# Fitting a minibinder to threonylcarbamoyl-AMP synthase

The starting design is a 75-residue minibinder that lays a four-stranded sheet against two helices and a neighboring loop of bacterial threonylcarbamoyl-AMP synthase. All structures and binding outcomes here are computed predictions, not laboratory measurements.

Target sequence: MSGQLTQAARIIQKGGVVAYATEYCFGLGCDPMNRAAVLRILRLKRRPVQKGLLLIAANVEQLAPYVDDIPPAVLATWPGPYTWLLQPRDGVPGWITGEHARIALRVTAHAQAAALCKTVGMAIVSTSANRAGAEPTRSFRDTVRRFQGEVDYILPGRVGDAPAPTPIRDAITGELVRPG

Starting binder sequence: GPTEEEVRKVFKDFYAFLERQNIELGPGEIEFYAFLDDDGDVEVFTFSFEDANGDTLFVYFDVEEDRFYLHIHKN

Backbone model:
Amino acid sequence: MSGQLTQAARIIQKGGVVAYATEYCFGLGCDPMNRAAVLRILRLKRRPVQKGLLLIAANVEQLAPYVDDIPPAVLATWPGPYTWLLQPRDGVPGWITGEHARIALRVTAHAQAAALCKTVGMAIVSTSANRAGAEPTRSFRDTVRRFQGEVDYILPGRVGDAPAPTPIRDAITGELVRPG
Amino acid sequence: GPTEEEVRKVFKDFYAFLERQNIELGPGEIEFYAFLDDDGDVEVFTFSFEDANGDTLFVYFDVEEDRFYLHIHKN
Repeated sequence: MSGQLTQAARIIQKGGVVAYATEYCFGLGCDPMNRAAVLRILRLKRRPVQKGLLLIAANVEQLAPYVDDIPPAVLATWPGPYTWLLQPRDGVPGWITGEHARIALRVTAHAQAAALCKTVGMAIVSTSANRAGAEPTRSFRDTVRRFQGEVDYILPGRVGDAPAPTPIRDAITGELVRPG
Repeated sequence: GPTEEEVRKVFKDFYAFLERQNIELGPGEIEFYAFLDDDGDVEVFTFSFEDANGDTLFVYFDVEEDRFYLHIHKN
């Protein structure tokens, strides 16, 4: 386990914000249960809390605080580049779900992102590393340049092979909310 | 990967950068990492360390731009 993974994990555990590589682009991440950290990401992105957040995990067990039942069809896609909208467990904070009746979850197949979740010991926030409608960064070098002074750490890494952001599908209605 | 000459030079430049920023090293070690492009050439050198105040600092050197970036995580 690299020293960089350990540093990123410690920062997340202490309520910091980390940029890290995912399937398509770099993402911004933090402890989803830390309200201050989540709000810091939302302010950085100028994203309204009402839109809710995506969480990624290394495995289904890390999703237990957020969802009770995961349909077999959803489980069959994970680990993988699929984000599903699921019914949140009672008590999931509003800063995660926003104004929606759903929570967006993915068990990532991106090796470093999964290793980060495993090292932190929890699912983490995943939102694209961009501001206000700009294209997200897709290299470590660009992320360093754009997010200097805005995040606590930028984990060196490479994005995966995904040609676009992951598709998002509602597990209850079947609706494709975001094409891949 | 970086040559011994490249590593010696970037450490010389790094210590000069710390001096210009009035950053005092703490007692711990500096974690050093060279992030490579697909051709094996260094894109970014990274330095992680604690300063004299106990804060964790991350310093990035962009090889192409010849420029240091500093991030501080307050402990």

On the binder's first strand, Y33 and F35 rest against target P156, and the backbone of L36 hydrogen-bonds to target R158. Binder F35, V44, T46 and Y60 gather around target F140. To one side, the binder's acidic D62, E64 and E65 pair with target R141 and R145. To the other, binder S48, F58 and H73 meet Q7 and I11 on the target's N-terminal helix.

Each candidate carries an edit to the template, meaning the best design so far, and is compared with it.

## The first three strands

The predicted effect of F35E on binding is strongly negative. In the template, this first-strand ring lies against target F140, P156, G157 and R158; with glutamate, the binder cannot be placed reliably. Although a carboxylate could pair with arginine, the cost of putting charge in a largely nonpolar contact probably dominates.

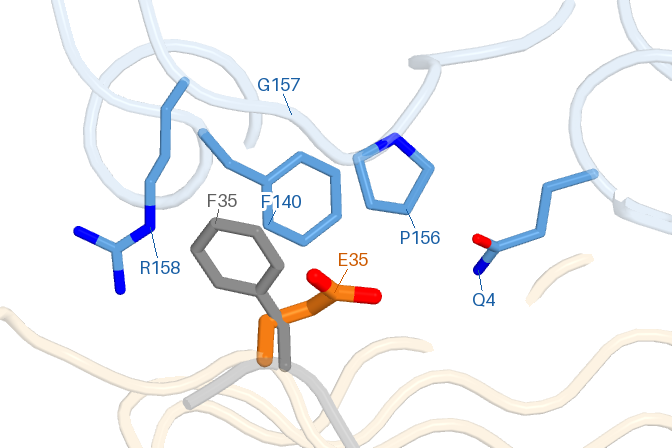
F35E beside target F140, P156, G157 and R158, with the old side chain in gray, the new one in orange and target residues in blue. Each close-up shows one of several predicted models, with close polar atoms joined by dashes; only those that persist from model to model count as bonds in the text.

Modelled engagement of the target wanes sharply with S48L. The second-strand serine hydrogen-bonds to target Q7, whereas the leucine variant finds no dependable docking position. Leucine lacks the hydroxyl and may be too bulky for this polar spot.

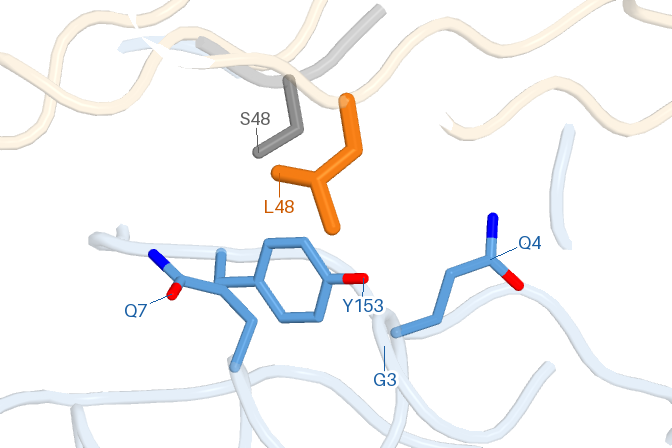
S48L with target G3, Q4, Q7 and Y153.

Relative to the template, D37H is predicted to give an equivalent binder, and it is not kept. Either side chain at this loop position only grazes target R158, which suggests that the negative charge contributes little.

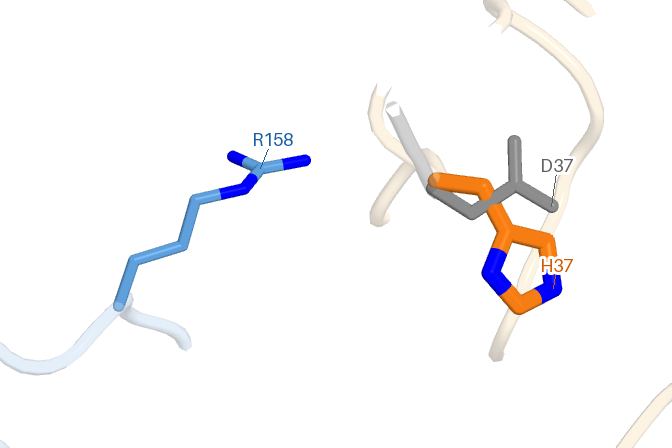
D37H next to target R158.

For V44Y, computed affinity shows a steep decline from the template. Valine on the second strand sits against target F140 and R141, but tyrosine leaves the complex without a well-defined arrangement. Its hydroxyl may lack a partner there, though no reliable contacts are available to confirm this.

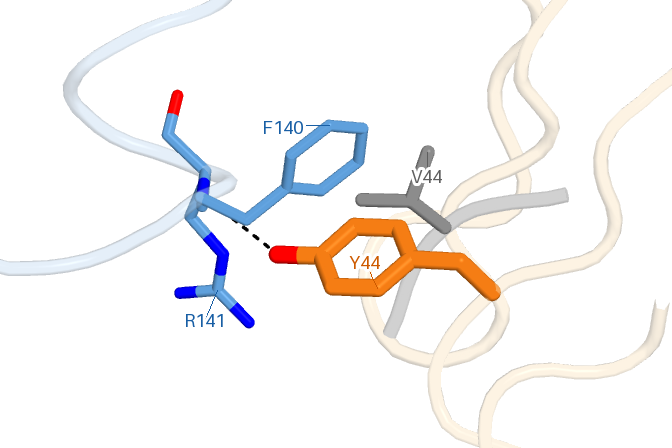
V44Y with target F140 and R141.

With F58Y, the binder's predicted hold on the target is looser. The third-strand phenylalanine touches target Q7, I11 and Y153. Tyrosine adds a hydrogen bond to Q7 but gives up I11. Binder H73 also loses I11, and binder Y60 loses its bond to the backbone of target I154. One new polar contact seems to come at the expense of the surrounding fit, and the starting design remains the template.

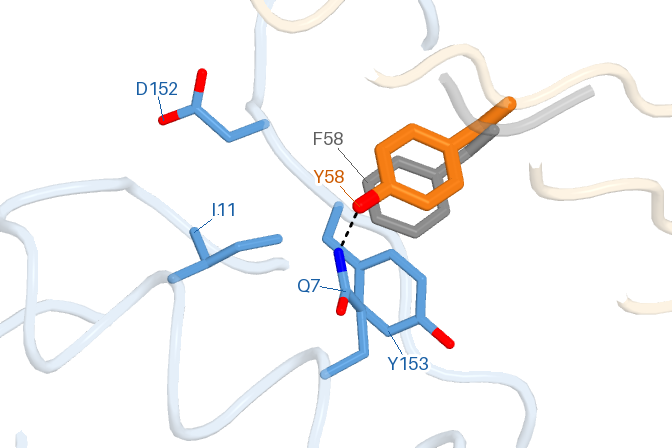
F58Y among target Q7, I11, D152 and Y153.

## The fourth strand and the F140 patch

With H71N, predicted affinity for the target improves. The fourth-strand histidine lies against target V151 and hydrogen-bonds to its backbone. Asparagine bonds to the backbone of target G149 and touches D152, while binder Y60 gains packing against target I154. The smaller polar group may let the sheet settle better against the loop. This candidate becomes the template.

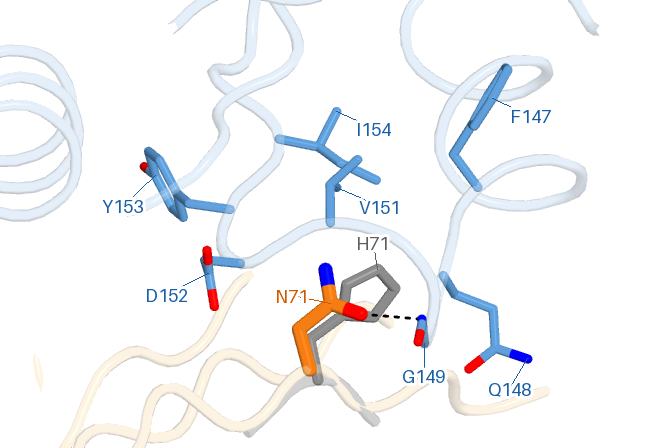
H71N alongside target Q148, G149, V151, D152 and I154.

The computed effect of V44F on binding is strongly positive. Phenylalanine keeps valine's contacts with target F140 and R141 and also reaches target V144. Elsewhere, binder E31 gains a hydrogen bond to target Q7, and binder E43 and D62 gain salt bridges to target R158 and R141, respectively. Some contacts lapse, including that of binder T46 with F140.

The ring plausibly fills the space along the helix more completely. Tyrosine's opposite result points to its hydroxyl as the problem, although that candidate lacks H71N. The template is now H71N/V44F.

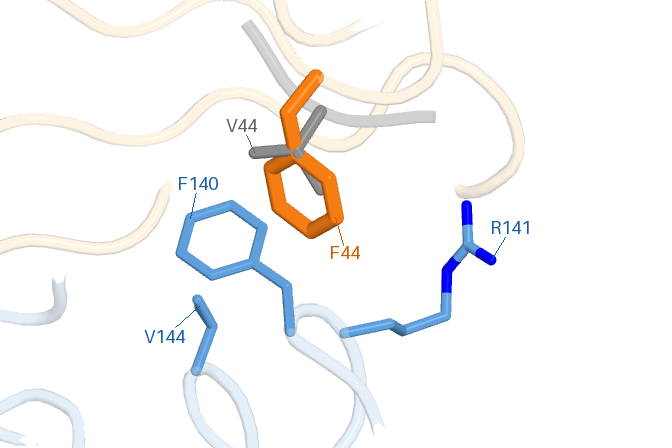
V44F facing target F140, R141 and V144.

## The N terminus and the sheet's edges

Predicted engagement persists essentially unchanged with G1M. Neither residue at the binder's N terminus makes lasting contact with the target. The bond from binder S48 to target Q7 drops out of this model, for no evident local reason. The edit is set aside.

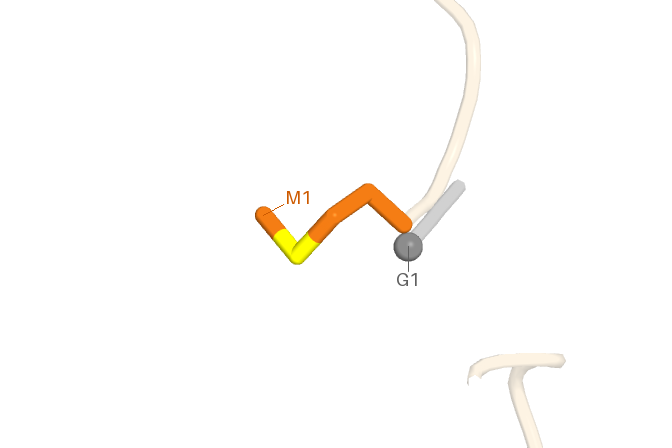
G1M, with no target residue near enough to be drawn.

Compared with the template, H73F is expected to bind about equally well. Near the end of the fourth strand, both rings lie against target I11, K14 and D152, but only histidine hydrogen-bonds to D152. Packing therefore appears to matter more here than that bond. The template keeps histidine.

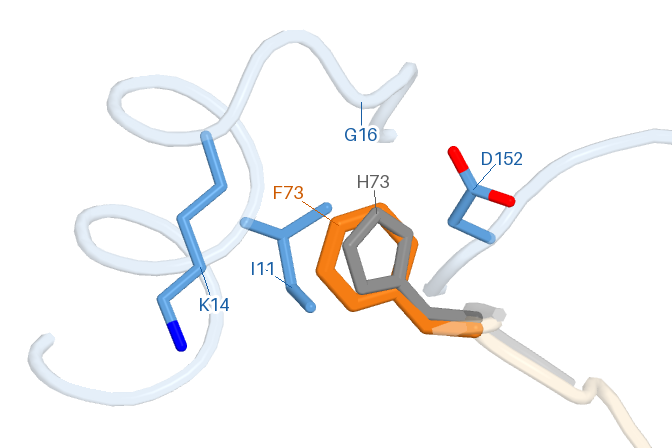
H73F with target I11, K14, G16 and D152.

For D38E, computed affinity shows no real departure from the template. The extra methylene leaves this loop residue still just brushing target R158, so the position seems peripheral, like its neighbor. D38 stays.

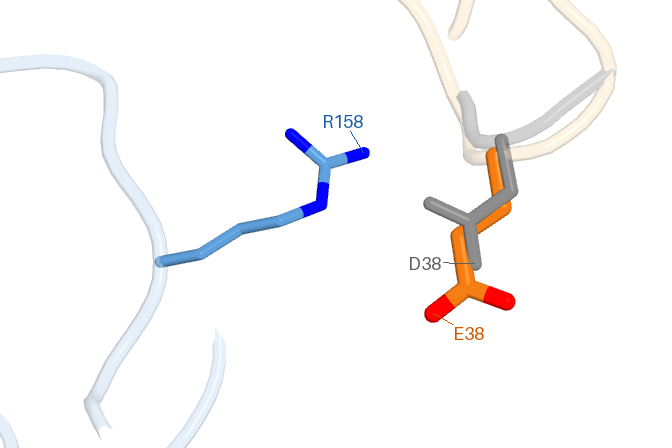
D38E next to target R158.

## Across the second and fourth strands

F44I loosens the binder's modelled hold. Isoleucine still touches target F140, R141 and V144, and binder T46 and D62 regain packing contacts. However, binder E31 and S48 lose their hydrogen bonds to target Q7, and binder E43 loses its salt bridge to target R158. Much of this reverses what accompanies V44F, suggesting that the flat ring seats the whole sheet in a way that branched side chains do not. F44 is retained.

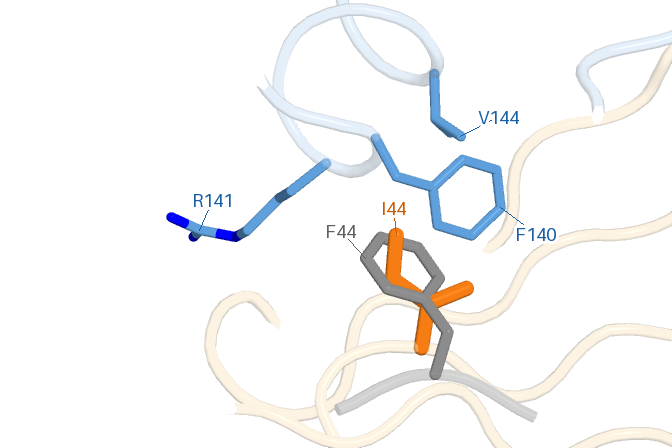
F44I facing target F140, R141 and V144.

With N71V, predicted affinity worsens. In the current template, asparagine touches target Q148, V151 and D152 and bonds to the G149 backbone. Valine keeps only Q148 and D152. The backbone bond between binder L70 and target G149 also disappears, as does binder H73's contact with target K14. The amide probably helps align the strand with the target loop, and N71 stays.

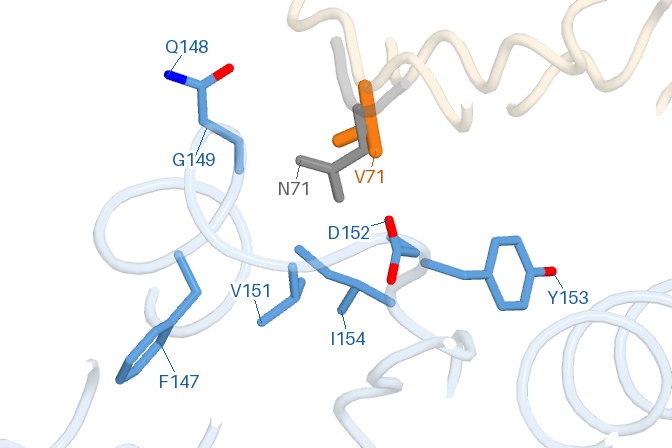
N71V alongside target Q148, G149, V151 and D152.

N75W has a strongly negative effect on predicted binding. The binder's C-terminal asparagine scarcely reaches target K14, whereas tryptophan spreads over R10, I11 and K14. Meanwhile, binder L70 loses its backbone bond to target G149, and binder N71 and H73 lose target V151 and K14, respectively. The large ring may gain its contacts by pulling the fourth strand out of position. The edit is not carried forward.

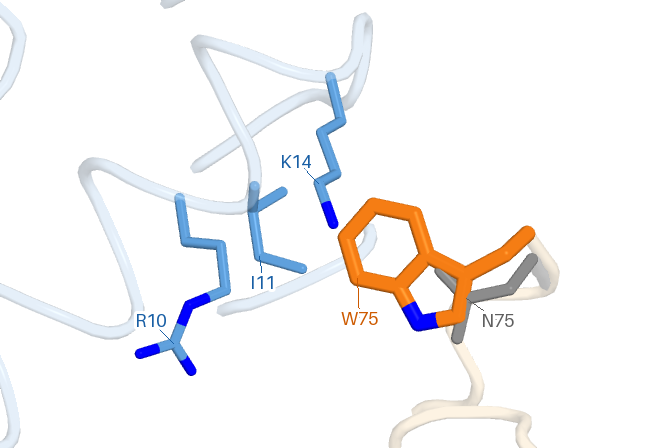
N75W with target R10, I11 and K14.

Computed engagement wanes with S48T. Serine's hydrogen bond to target Q7 gives way to simple packing, even though threonine also has a hydroxyl. The added methyl may turn that hydroxyl away. Together with S48L, this suggests little tolerance for bulk, and serine remains.

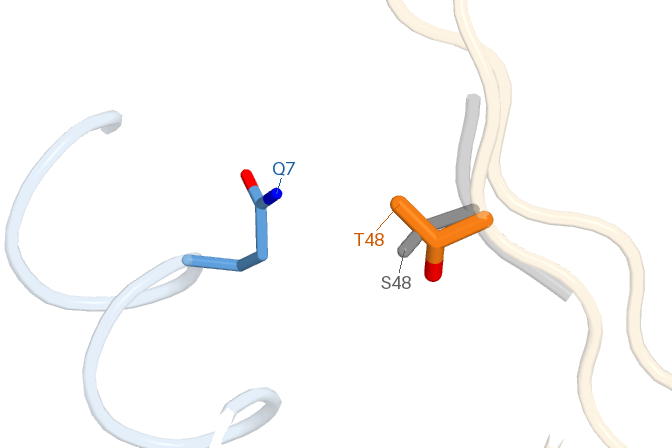
S48T next to target Q7.

Relative to the template, Y69S makes a roughly equivalent binder in the prediction. The fourth-strand tyrosine covers target V144, R145 and Q148, while serine reaches only Q148. Binder E31 also loses its bond to target Q4, and binder F58 its contact with target D152. These contacts appear dispensable in this setting, but the template keeps Y69.

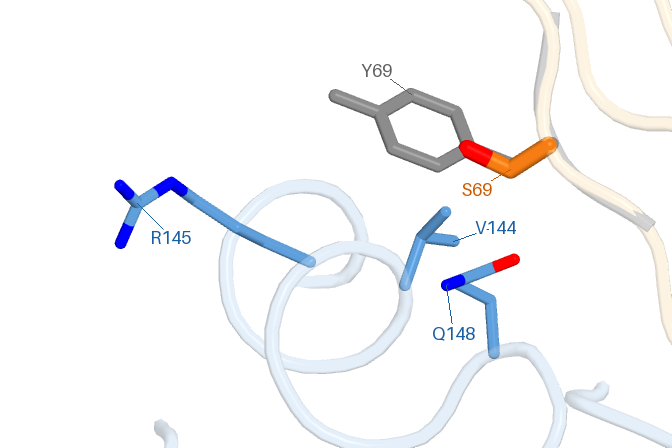
Y69S with target V144, R145 and Q148.

For Y69L, predicted affinity declines far below that of the template. Like serine, leucine keeps only target Q148, so loss of the ring cannot by itself explain the result. Here binder Y60 loses target V144, binder E31 its bond to target Q7, and binder E43 its salt bridge to target R158, although binder S48 and E64 gain some packing. Leucine's branched shape may shift the sheet, but the local contacts do not show why. The edit is dropped.

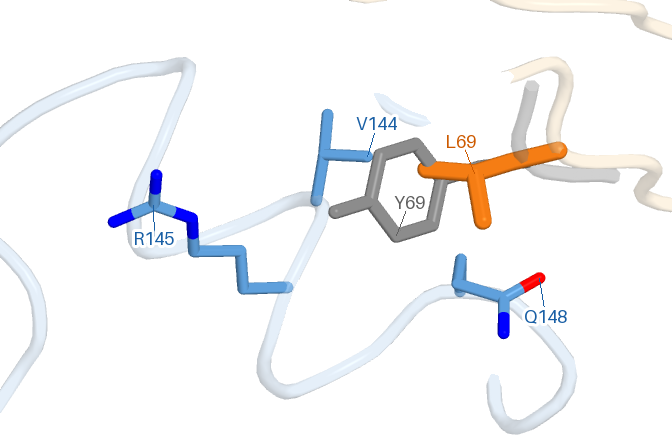
Y69L with target V144, R145 and Q148.

## The whole interface

The best design overall is H71N/V44F. Its interface is modelled with confidence, and it is predicted to bind far better than the starting design.

Final binder sequence: GPTEEEVRKVFKDFYAFLERQNIELGPGEIEFYAFLDDDGDVEFFTFSFEDANGDTLFVYFDVEEDRFYLNIHKN

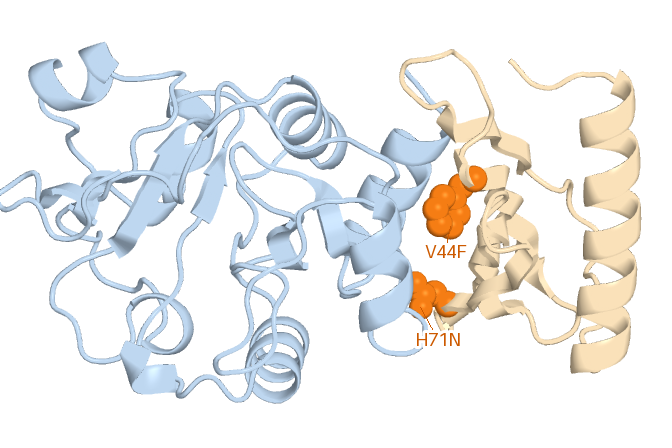
The final complex, with the target in pale blue, the binder in pale orange and the side chains changed by H71N/V44F as orange spheres.

The predictions favor an aromatic center in which binder F35, F44 and Y60 surround target F140, with binder F58 against target I11 and Y153. At position 44, phenylalanine is preferred to valine or isoleucine. Around this center they favor compact polar side chains: S48 for target Q7, and N71 for the backbone of target G149. Binder L36, Y60 and L70 add hydrogen bonds along the target loop. Acidic binder residues pair with target R141, R145 and R158, though no candidate tests those salt bridges directly.

Binder positions 1, 37, 38 and 73 tolerate the edits tried, and position 69 accepts serine but not leucine. The predictions disfavor glutamate at 35, a ring hydroxyl at 44 or 58, extra bulk at 48, nonpolar valine at 71 and tryptophan at 75. Overall, they favor side chains that fit their own site while preserving the hydrogen bonds across the rest of the sheet.